Substitutions in a nanobody against a putative Se/S carrier protein

The target is a putative Se/S carrier protein-like domain-containing protein from Bacillota, or possibly one domain of it: MRPKKLQCVVTFQTTTEAMTFEKVAKAAGLSGRIIPLPRAIAAGCGLAWKEDPKYRVLLERLINEHNLVYNKIYELVI

The starting nanobody (VHH) is: EVQLVESGGGLVQPGRSLTLSCAASGSTLSGNLPGWYRQAPGKQRELVAAIAGSITGYADSVKGRFTISRDNAKNSIYLQMNSLRPEDTALYYCARQRSSYTPDLYWGQGTQVTVSS

All structures and binding outcomes here are computed, not measured. Numbering is sequential along each chain, not an antibody scheme.

The target site comprises helical Lys26 to Ala28, the Gly29 to Ser31 loop, a loop bearing Asp52, Lys54 and Tyr55, and a helical stretch from Val57 to Glu65. Initially, binder Leu33 (CDR1) and Tyr37 (framework) meet the loops. CDR2 reaches target Ala28, Leu30 and the helical face around Leu58, while binder Tyr101 (CDR3) rests against target Lys26 and Ser31.

1. With L33I, predicted binding goes up, making this candidate the running best. Binder Leu33 touches target Gly29, Leu30 and Tyr55, whereas isoleucine keeps only Tyr55, and binder Ile55 loses target Glu65. The beta-branched shape may suit this hydrophobic patch, but the contacts don't explain the gain.

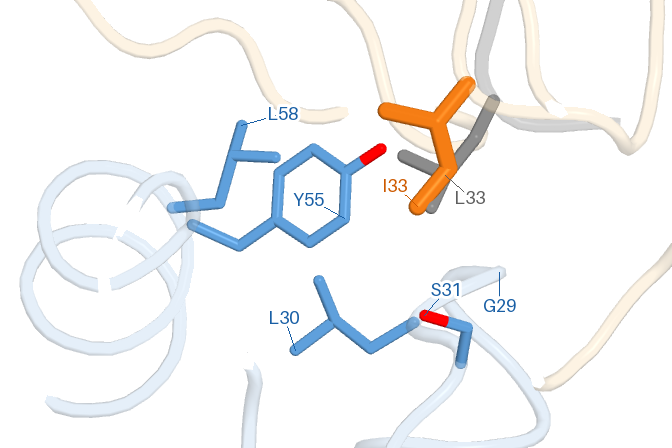
L33I beside target Gly29, Leu30 and Tyr55, with the old side chain gray, the new one orange and target residues blue. Here and below, any dashes link polar atoms that lie close in one sampled model; the text counts only contacts that most of the models share.

2. Carrying G53R, the binder is predicted to bind far better than the running best, so the substitution stays. Arginine keeps glycine's backbone hydrogen bond to target Ala28, adds bonds to the Lys26 and Ala27 backbone, and lies against Gly29. Binder Ser54 also gains a backbone bond to target Ala28. Arginine probably caps exposed carbonyls at the helix end, outweighing some packing lost elsewhere.

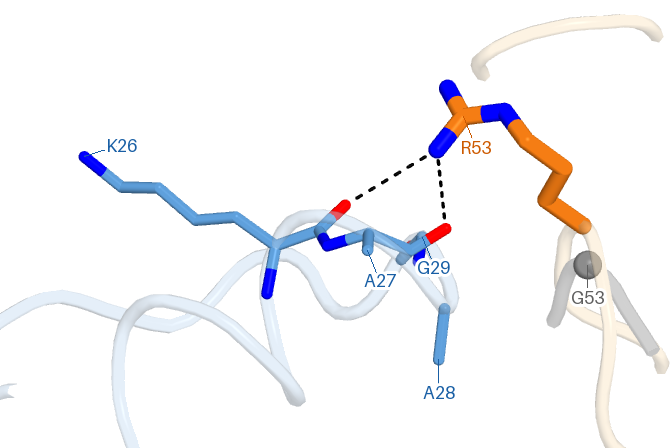
G53R with target Lys26, Ala27, Ala28 and Gly29.

3. For L105I, the model expects binding to fall. Leucine in CDR3 rests against target Lys54, which isoleucine only grazes, perhaps because its earlier branching fits the lysine's aliphatic stem less well. Binder Ile55 also trades target Leu30 and Leu58 for Arg61, and binder Gln97 loses a hydrogen bond to target Ser31.

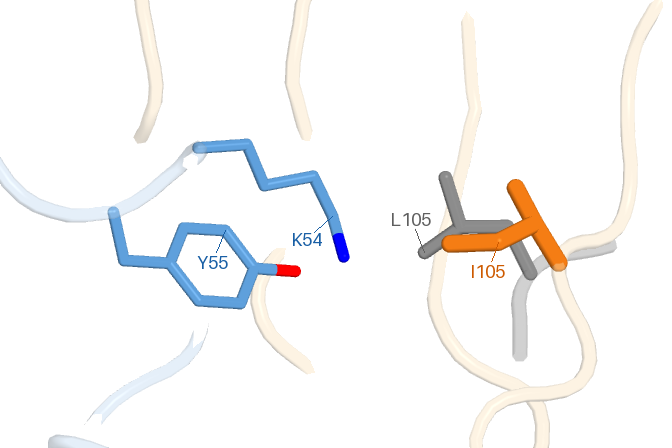
L105I with target Lys54 and Tyr55.

4. With A52Y, R53L and L105Y together, predicted binding goes down sharply. The candidate cannot be placed reliably, so its contacts are unknown. Leucine lacks arginine's side-chain donors, and tyrosine at 52 may crowd target Gly29, but no single substitution can be blamed.

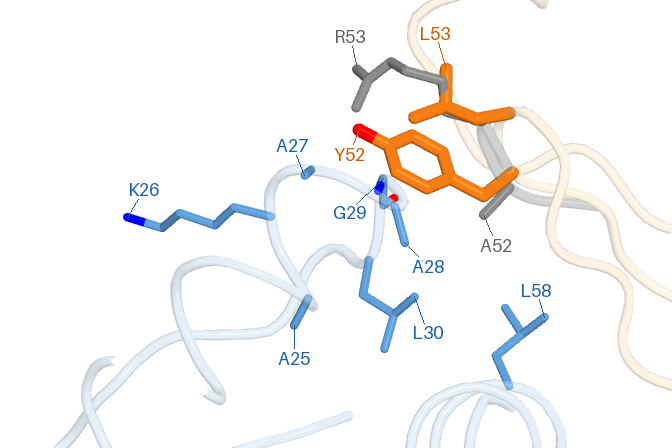
A52Y and R53L laid onto the earlier design's pose, near target Ala25 to Leu30.

5. Carrying A52F, R53T and T56V, the binder is modelled to bind far worse than the running best. No dependable complex emerges. Binder Thr56 only brushes target Leu58 and Arg61 beforehand, so bulk at 52 and the missing arginine are likelier causes, though neither is isolated.

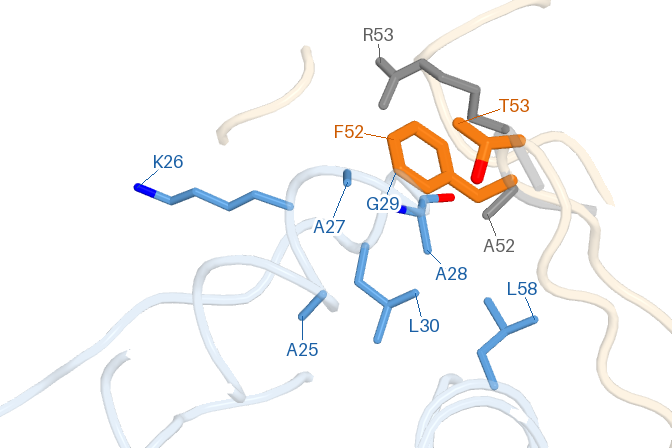
A52F and R53T laid onto the earlier design's pose, near target Ala25 to Leu30.

6. For S100P, the model expects binding to hold, and the running best is unchanged. Serine in CDR3 skims target Ser31, while proline makes no lasting contact, so there seems little to lose.

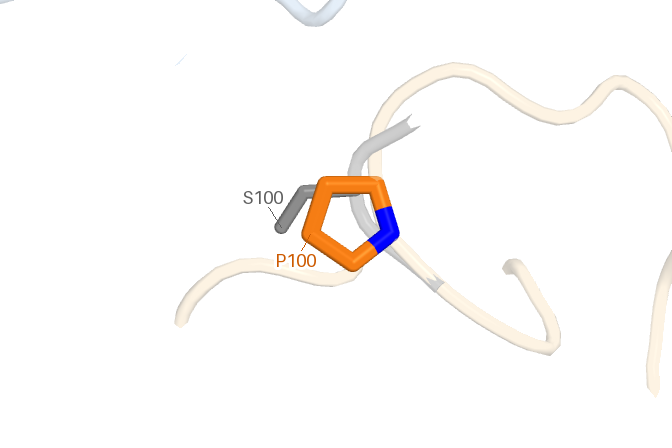
S100P, with no target residue close enough to draw.

7. With N32L, Y101D and P103S, predicted binding goes up, and all three carry forward. Binder positions 32 and 101 have no steady contact before or after. Ser103 preserves proline's packing against target Asp52 and backbone bond to Lys54, and adds a hydrogen bond to Asp52, while binder Gln97 loses its hold on target Ser31 and Tyr55. Pairing a hydroxyl with a carboxylate plausibly helps, but the credit belongs to the trio.

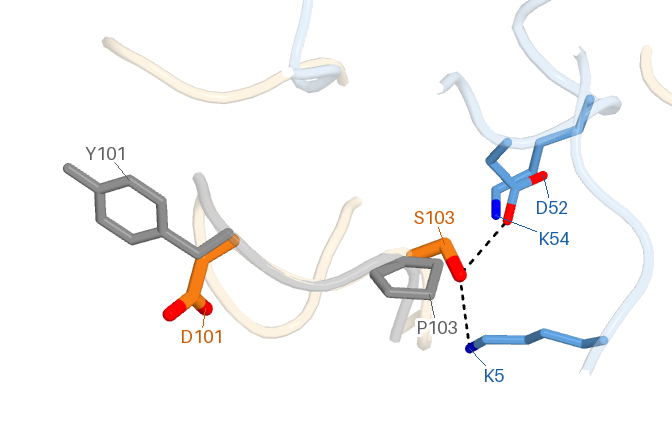
P103S and Y101D with target Lys5, Asp52 and Lys54.

8. Carrying S100P on this new background, the binder is predicted to bind like the running best. Both residues merely graze target Ser31, suggesting a peripheral position. Serine stays.

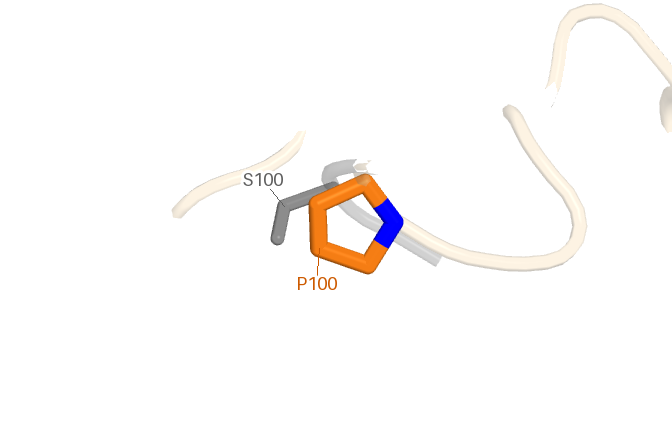
S100P, with no target residue within drawing range.

9. For I33W, the model expects binding to fall steeply. In the running best, Ile33 nestles among target Leu30, Tyr55 and Leu58; with tryptophan, the binder finds no convincing placement. The indole is probably too large for that space.

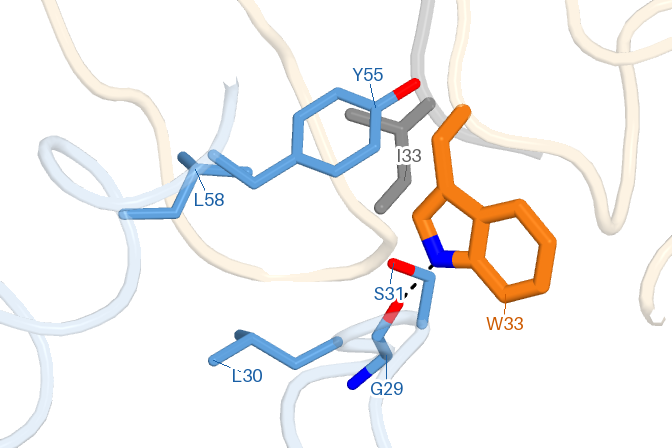
I33W with target Leu30, Tyr55 and Leu58.

10. With R98V, predicted binding stays put. Neither side chain at this CDR3 position engages the target consistently, which may be why removing the charge matters so little. Arginine is retained.

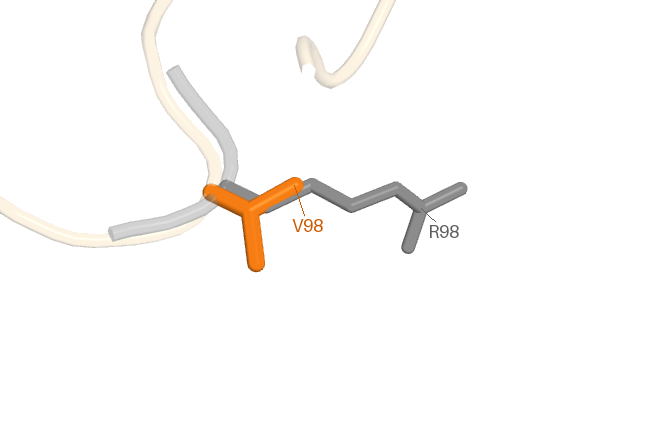
R98V, with no target residue near enough to show.

11. Carrying I33L, R53G and Q97R, the binder is predicted to bind far worse than the running best. Leu33 keeps only target Tyr55, Gly53 keeps only its backbone bond to target Ala28, and binder Ser54 and Ser103 lose hydrogen bonds. The new Arg97 bonds to the backbone of target Gly29 and touches Ser31, but this and other added contacts apparently cannot offset undoing two earlier gains. Its own effect is unresolved.

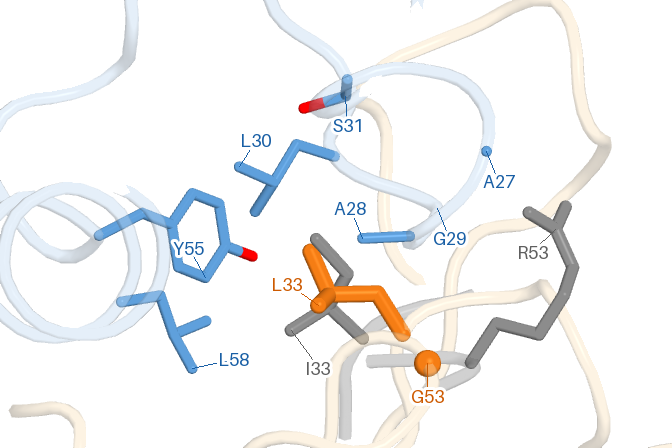
I33L and R53G with target Ala27 to Ser31, Tyr55 and Leu58.

12. For Q97P, the model expects binding to hold, and glutamine stays. Glutamine brushes target Ser31 and Tyr55, proline only Tyr55. Binder Ser103 also loses its contacts with target Asp52 and Lys54, which suggests these are not essential.

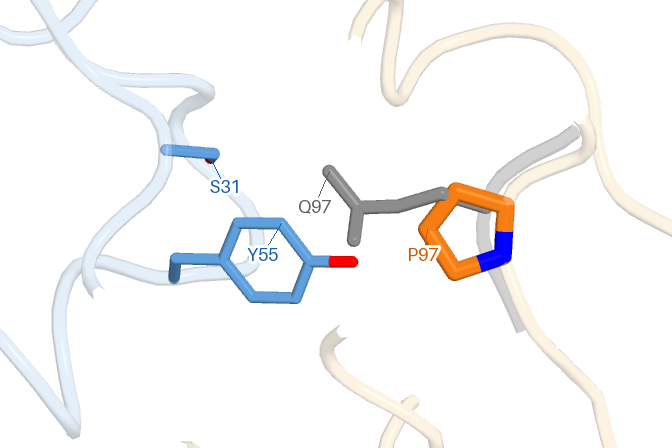
Q97P with target Ser31 and Tyr55.

13. With A52Y alone, predicted binding drops sharply. Alanine's methyl sits against target Gly29, and tyrosine leaves no reliable bound arrangement. Since binder Arg53 is still present, bulk at 52 looks sufficient to disrupt the close approach of CDR2.

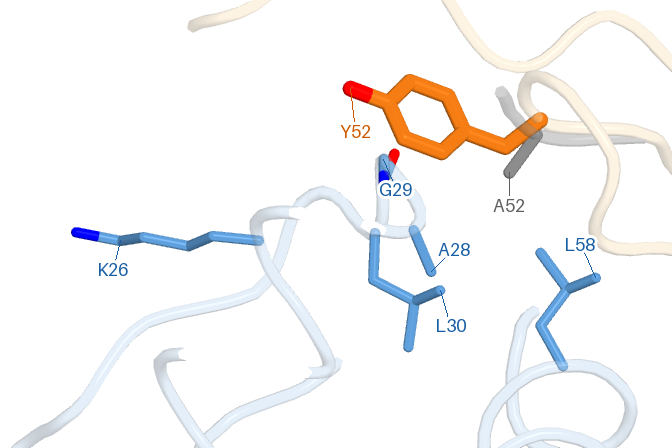
A52Y laid onto the earlier design's pose, near target Ala28, Gly29 and Leu30.

14. Carrying G57Y, the binder is modelled to bind far worse than the running best. Tyrosine presses against target Val57 and Leu58, which glycine hardly reaches. However, binder Tyr37, Ala50 and Ser103 lose their packing against target Lys54, Leu58 and Asp52, respectively. The ring may gain its local contact by wedging the surfaces apart.

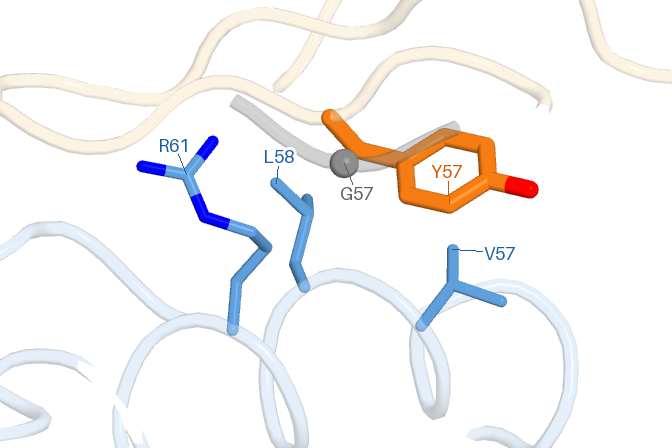
G57Y with target Val57, Leu58 and Arg61.

15. For S103Y, the model expects binding to hold, so serine remains. Tyrosine gives up the hydrogen bond to target Asp52, forms one to Gln7, and lies against Lys5, Gln7 and Asp52, keeping the backbone bond to Lys54. There appears to be room here for a roughly even trade.

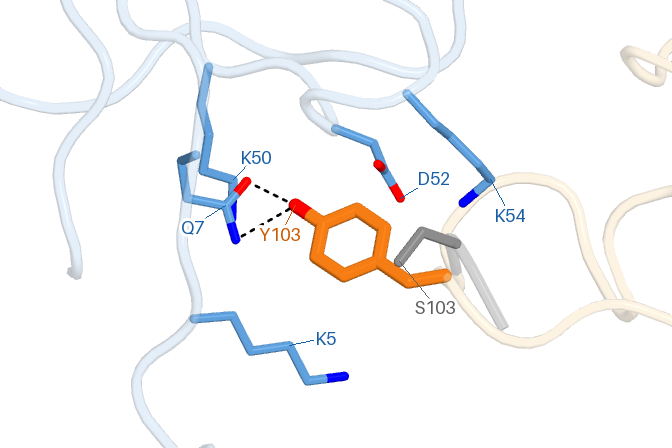
S103Y with target Lys5, Gln7, Asp52 and Lys54.

16. With A52V, predicted binding goes down steeply. Where alanine fits against target Gly29, valine yields no trustworthy complex. Even two extra methyl groups seem too much so near the target backbone.

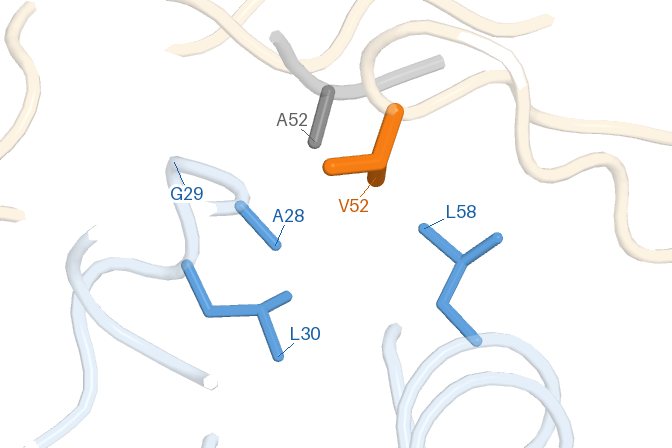
A52V with target Ala28, Gly29, Leu30 and Leu58.

17. Carrying R53G, the binder is predicted to bind worse than the running best. Glycine retains the backbone bond to target Ala28 but loses those to Lys26 and Ala27. Binder Ala52 and Ser54 also let go of target Gly29 and Ala28, suggesting that arginine helps seat its neighbours.

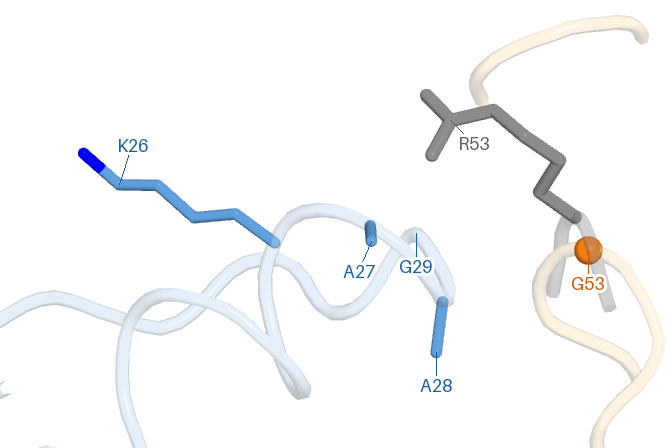
R53G with target Lys26 to Gly29.

18. For I33G, A52I and R53G, the model expects binding to fall a long way. No placement is reliable enough to read contacts from. The candidate removes a hydrophobic side chain, adds bulk beside target Gly29 and drops arginine's donors, any of which could contribute.

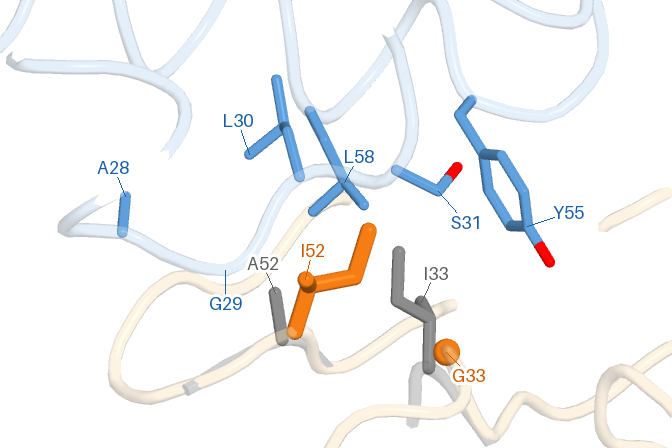
A52I and I33G laid onto the earlier design's pose, near target Gly29, Leu30, Tyr55 and Leu58.

The overall best is candidate 7, carrying N32L, L33I, G53R, Y101D and P103S. It is predicted to bind far better than the start, with a confidently modelled interface: EVQLVESGGGLVQPGRSLTLSCAASGSTLSGLIPGWYRQAPGKQRELVAAIARSITGYADSVKGRFTISRDNAKNSIYLQMNSLRPEDTALYYCARQRSSDTSDLYWGQGTQVTVSS

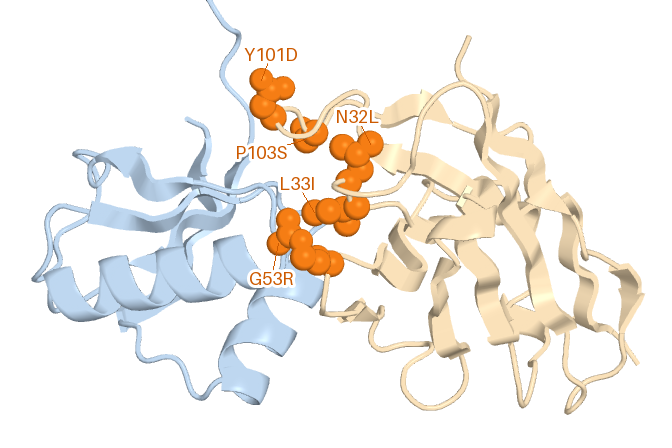
The whole final complex, with the target pale blue, the binder pale orange and side chains that differ from the start as orange spheres.

The predictions favor a binder that brings CDR2 close to the target backbone from Lys26 to Gly29. That means arginine at binder position 53 to donate hydrogen bonds, a small alanine at 52, and backbone bonds from 53 and 54 to target Ala28. They also favor isoleucine at 33 against target Leu30, Tyr55 and Leu58, and leucine at 105 against target Lys54.

Supporting contacts, not probed individually, run from binder Tyr37 to target Lys54, Ala50 to target Leu58, Ile55 to target Arg61 and Leu62, and Thr56 to target Arg61. Binder position 103 accepts serine or tyrosine, while 97, 98 and 100 tolerate the single substitutions tried.

For predicted binding, avoid enlarging binder Ala52, placing tryptophan at 33 or tyrosine at 57, swapping Leu105 for isoleucine, or giving up Arg53.